The surface this binder covered on the Oxalobacter phosphatase NudJ was a patchwork of strands, loops and short helices, with exposed hydrophobic side chains lying among charged ones.

The target sequence: MIKPEITVATVIEKDNRFLLVEEETEYGILLNQPAGHLEADESLAEAAVRETLEETACELIPEALVGVYLLQYNLKNNEKVSFLRFTFTGDIGLKQDRPLDPDILRTVWMTYEEIVACPERHRSALVLKSIDDYRKGQRMPLSVLSTFFVERK

The starting minibinder, 64 residues long: MSDELVNVDDLSPEDRELAMEAYRRQQARSEEAGREYTEEAFEDYLAMQTYENLERMAEIVRSE

Computed backbone of the complex, before any changes:
């Protein structure tokens, strides 16, 4: 039995540009959607709002799910890694005056062509896959996501 | 296939070298921050990429 890490991410397009973050990682300074792990006592949509605010200083209003992605690969030491990522889209507010998460160097707005032209900067396969699915019009209603809490604190 | 992730052990020496060069070019820009990246980090990075993206990396290296 595998236990994937549950993550959320957000694809935002404005004026033919996509919102990405440059993040310091163990593999270099790489591009990704605003993204992070699901935490205790929040829904998947709430996690997306929280991660977008923390990583871009923008408040997300989630409108749809773009896709659900299972990414599985092996590290050099043969450790199996599994991520289950829920990628959202929606509307965002203006960038607020607040510090970003420590590993986030900056937000960037890039055209699709700019993103395709720098493959060596992509954090993973999901960066471009999520954008391609978004551009094809892939949208699922948020009602496909249900969260059941025992007791919400 | 566009969704197939790279199996590093299946790469030809040429494909591996082209991906390594693309990765080194990206790392050279970020090494001014003092981070050192290993061959293990490179292989782990590649394991998260598709073969399609690897081919785009190769095209960039060959064009220069």

The binder's first helix reached the target's Y27 and I29, its second lay against Y27, Y73 and K76, and its third rested on P119. All structures and binding outcomes here came from computational prediction, not measurement.

With Y45F, in the second helix, the binder was predicted to bind more tightly, and this design became the current lead. Tyrosine had hydrogen-bonded to the target backbone at E120 and H122. Phenylalanine gave up those bonds and the contact with target Y27, but kept L30 and packed against E120. The hydroxyl perhaps never repaid the cost of burying it.

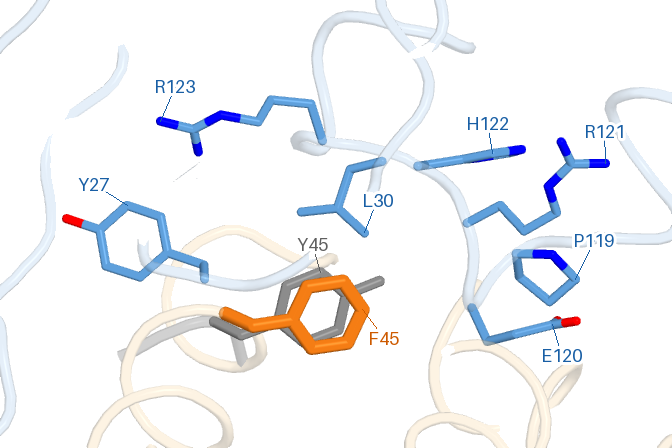
Y45F, with the old side chain gray, the new one orange, and target residues including L30, E120 and H122 blue. Dashes in these pictures mark polar contacts in a single prediction; the description keeps to bonds found in a majority of the models.

In predicted binding, A47G left the binder on par with the current lead, which stayed unchanged. Alanine had rested against target Y73, whereas glycine hardly reached it, suggesting that this methyl contributed little.

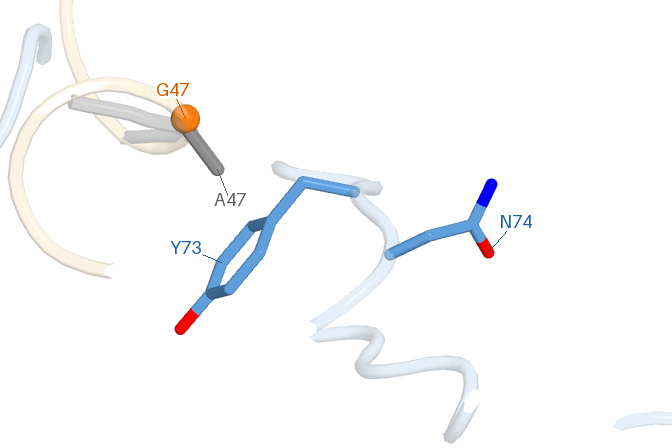
A47G beside target Y73 and N74.

The next trial tested R56P, and the modelled binder was far looser. Arginine had lain against target V116 and P119, and proline kept only P119. Lacking a backbone amide hydrogen, proline probably also disturbed the third helix, where binder N53 lost its hydrogen bond to target H122.

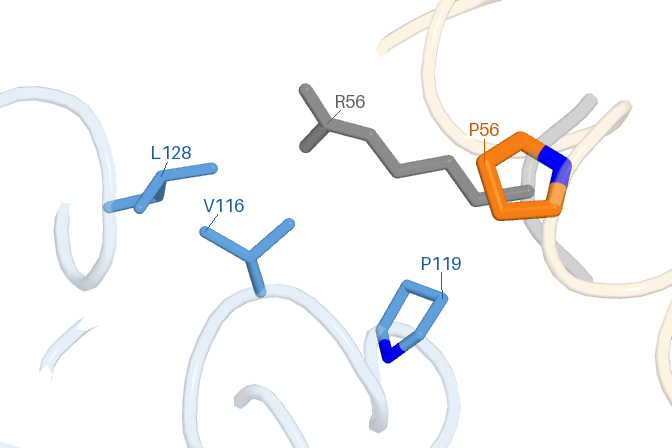
R56P with target V116, P119 and L128.

With Y23M/Q27S/M48I, the binder was expected to bind far less tightly. Both first-helix positions lost hydrogen bonds to the target backbone, at Y27 and I29. Isoleucine at binder position 48 kept the backbone bond to target A125 but no longer reached Y27 or R123. No one mutation could be singled out.

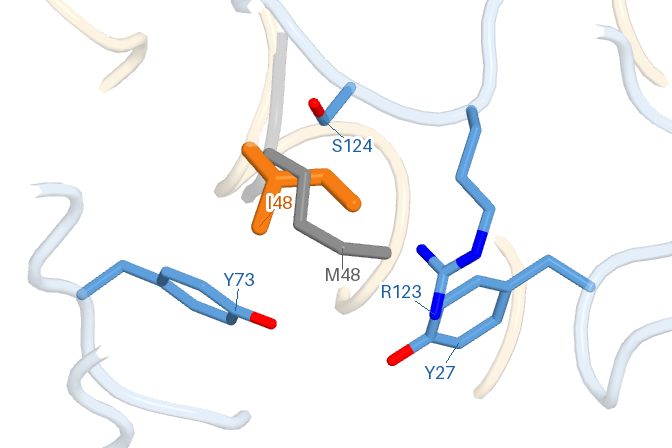
M48I among target Y27, Y73, R123 and S124.

For computed affinity, I60W made the binder inferior to the current lead. Isoleucine, in the third helix, had sat on target P119, while tryptophan met E120 instead. The large ring presumably fitted the proline's small nonpolar face less well.

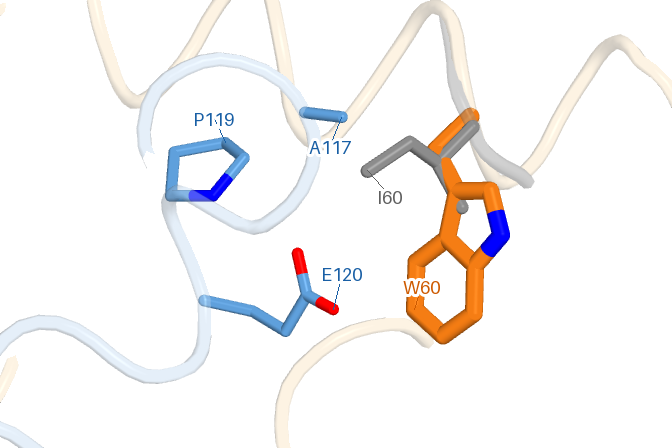
I60W near target A117, P119 and E120.

Then came L5A/D9L/A41S, which gave a far looser binder in the prediction. Shortening binder L5, a loop residue, removed its packing against target L71. Position 9 lost a faint contact with target K76, and position 41 still only grazed the target. The lost hydrophobic contact was a plausible cause, though it was not isolated.

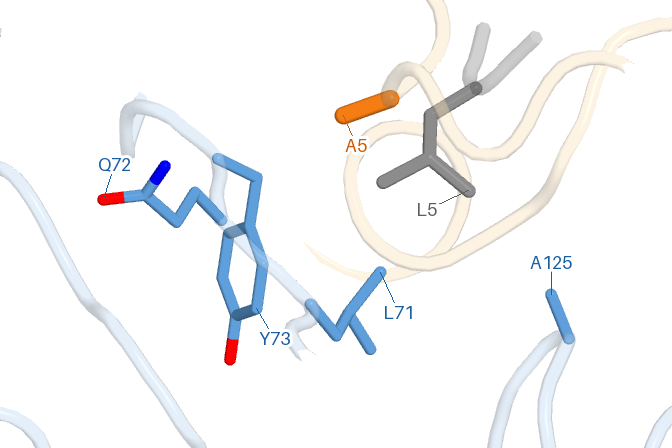
L5A beside target L71, Q72 and Y73.

With Y37V, the binder was predicted to bind about as tightly, and the mutation was not kept. This loop tyrosine had covered target E26, Y27 and G28, while valine made no lasting contact. The contacts did not explain why that cost so little.

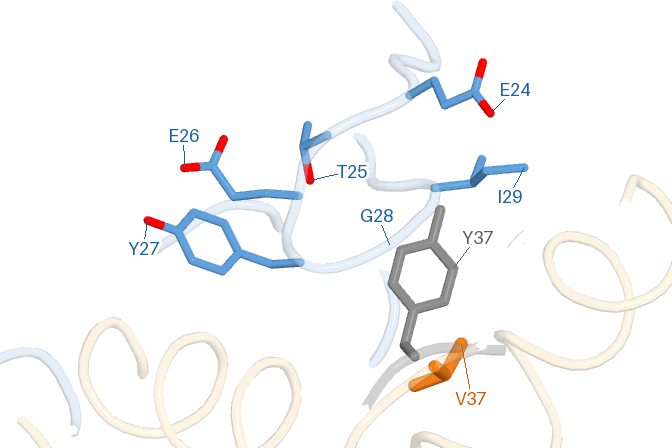
Y37V with the target stretch from E24 to I29.

In modelled binding, L5Y/D44S/T50M left the design far inferior to the current lead. Tyrosine still met target L71, and methionine gained packing on A125. Serine, however, lost the second-helix aspartate's contact with target L75 and its hydrogen bond to the K76 backbone. That made D44S a suspect, without clearing the other two.

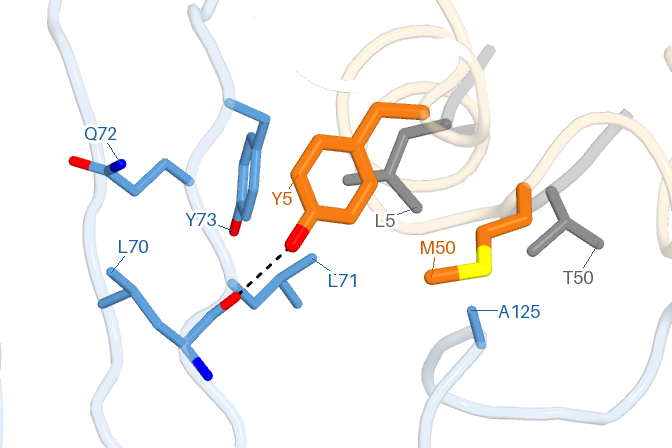
L5Y and T50M near target L71, Y73 and A125.

The following trial evaluated Q26A, and the result was a tighter predicted binder, which became the current lead. In the first helix, glutamine had leaned on target E120 and R121, and alanine kept only E120. No new contact explained the gain, although alanine's preference for helices may have helped.

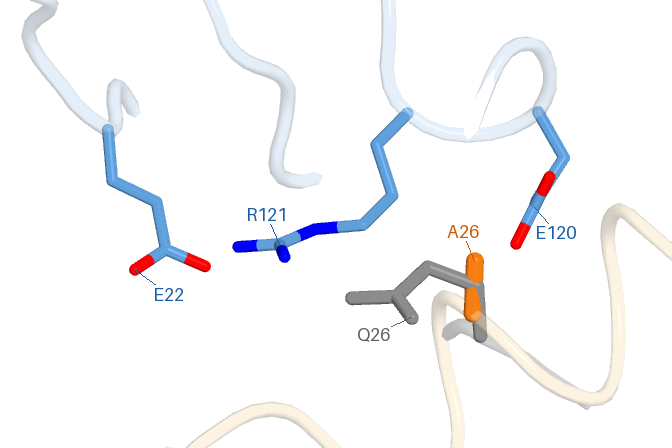
Q26A with target E22, E120 and R121.

With S30L, the binder was expected to hold about as tightly, so serine stayed. Leucine preserved this loop position's contact with target I29 and added target E22, but the extra surface brought no evident benefit.

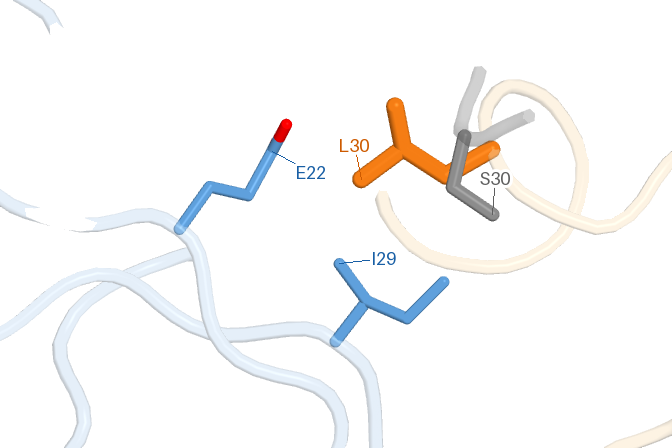
S30L beside target E22 and I29.

In predicted affinity, E32G was also on par with the current lead and was not retained. The loop glutamate had lain against target I29, whereas glycine only brushed I29 and L105, so that packing seemed dispensable.

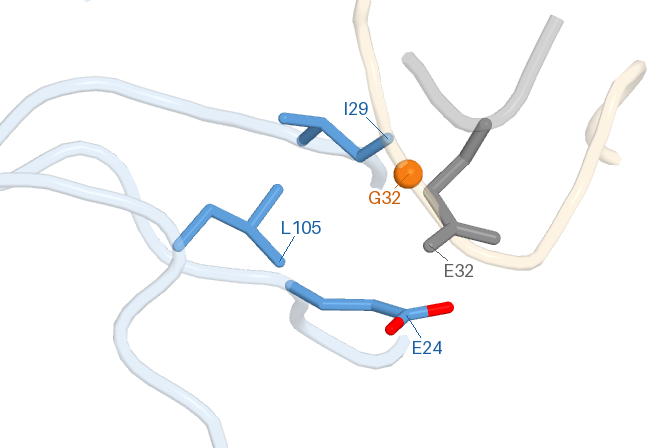
E32G near target E24, I29 and L105.

Next was A22Y, and the computed binder was far looser. The first-helix alanine had touched target E120, and tyrosine reached both E120 and P119. Since the binder's third helix already occupied P119, the ring may have crowded that corner.

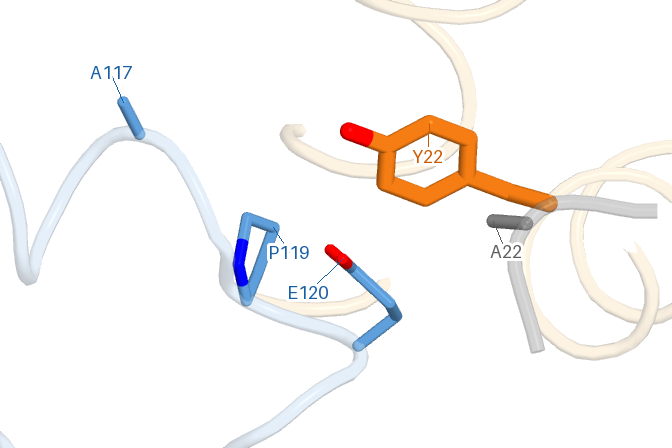
A22Y with target A117, P119 and E120.

With P13D/E32R/A47S, the binder was modelled as binding about as tightly, and the current lead stood. Position 13 had no stable target contact either way. Arginine exchanged target I29 for L105 and a salt bridge to E24, while serine kept target Y73 and hydrogen-bonded to the N74 backbone. Together, the added polar contacts yielded no clear advantage.

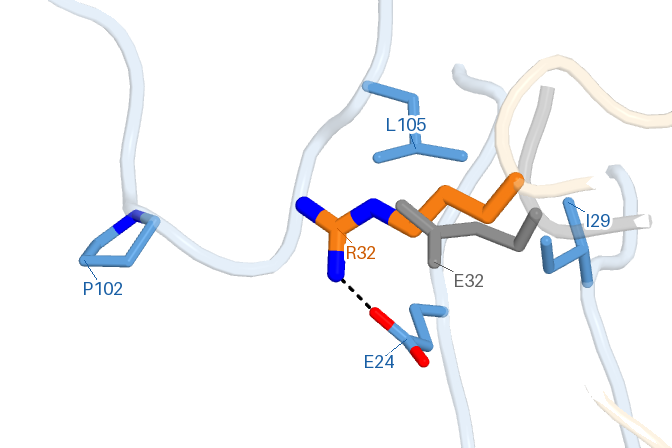
E32R among target E24, I29 and L105.

For expected binding, M48S left the design level with the current lead, and methionine stayed. Serine lost packing on target Y27 and R123 but kept Y73, S124 and the backbone-to-backbone bond with A125. Its new hydrogen bond to the R123 backbone may have offset the lost bulk.

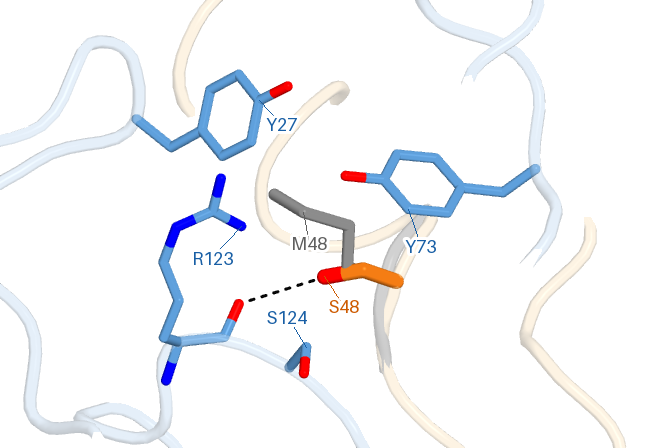
M48S with target Y27, Y73, R123 and S124.

The trial of E21Q/A22L/A47S produced a tighter predicted binder, and all three mutations entered the current lead. Position 21 remained without a lasting target contact, and leucine met target E120 as alanine had. Serine traded packing on target Y73 for a hydrogen bond to the N74 backbone. Elsewhere, binder D9 gained a salt bridge to target K76. The credit belonged to the set, especially as A47S had already appeared in a neutral combination.

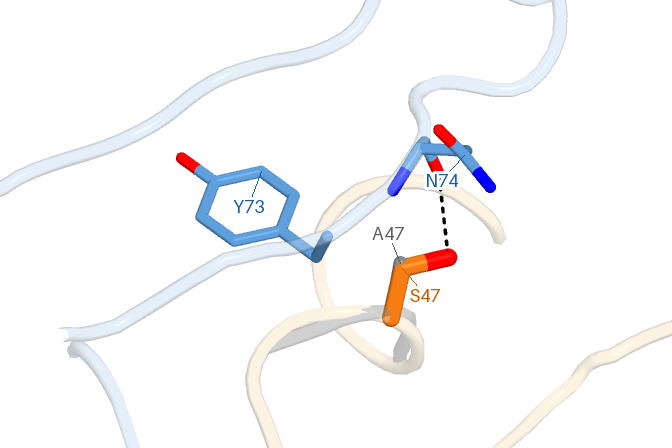
A47S beside target Y73 and N74.

With A41V, the binder was predicted to bind less tightly. The second-helix alanine had only skimmed target E26 and Y27, and valine pressed on Y27. Other contacts formed, but binder L22, Y23 and Q27 lost contacts with target E120, Y27 and G28, respectively. The branched side chain may have nudged the first helix out of position.

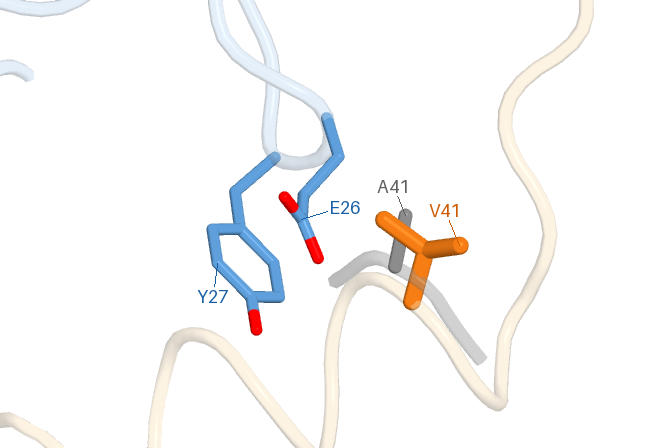
A41V beside target E26 and Y27.

In computed binding, E32R/R35K/A41V was inferior to the current lead. Position 32 let go of target L105, while lysine preserved the salt bridge from position 35 to target E24. Valine again met target Y27, with the same first-helix losses, pointing to A41V as the likely cause.

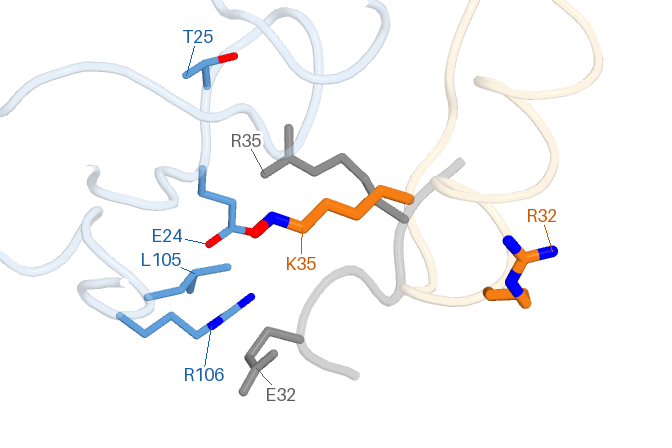
R35K and E32R near target E24, T25, L105 and R106.

E32R was then evaluated alone, and the predicted binder was about as tight as the current lead, which it did not replace. Packing on target L105 gave way to a salt bridge with target E24, apparently an even trade.

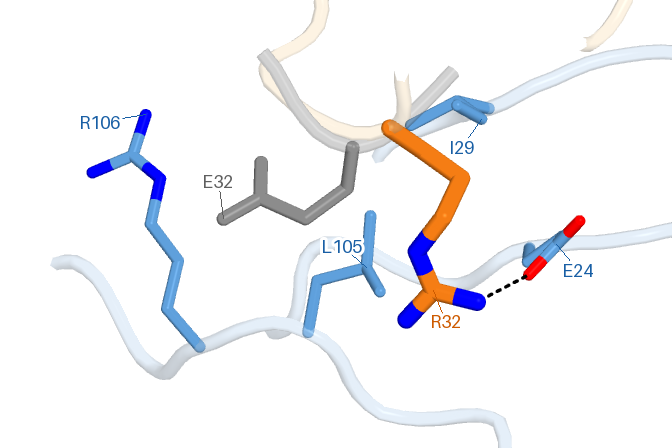
E32R with target E24, I29, L105 and R106.

The best design overall therefore carried E21Q/A22L/Q26A/Y45F/A47S. It was predicted to bind far better than the starting design, and its interface was modelled with confidence.

Its sequence: MSDELVNVDDLSPEDRELAMQLYRRAQARSEEAGREYTEEAFEDFLSMQTYENLERMAEIVRSE

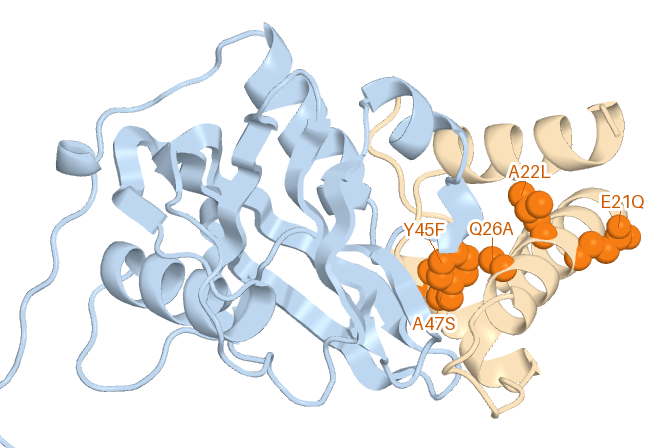
The final complex, with the target pale blue, the binder pale orange, and side chains that differ from the start as orange spheres.

So what did the predictions favor against this target? In the binder's second helix, they favored a nonpolar ring at position 45, against target L30 and E120. Around it, binder D44, S47 and M48 bonded to the target backbone at K76, N74 and A125, and position 48 also accepted a serine that preserved its bond. In the first helix, they favored alanine at 26 and accommodated leucine at 22, with binder Y23 and Q27 supplying hydrogen bonds to the target backbone. Binder R56, M57 and I60 covered target P119 with aliphatic surface, as binder L5 did target L71. Charges were paired at the edges, binder D9 and E43 with target K76, and binder R35 with target E24.

The predictions disfavored proline at binder position 56, large aromatics at 22 or 60, valine at 41, and the combinations that stripped contacts from L5, from D44, or from Y23 and Q27. Positions 30, 32 and 37 tolerated the changes tried, and simply touching more of the target was no guarantee of tighter predicted binding.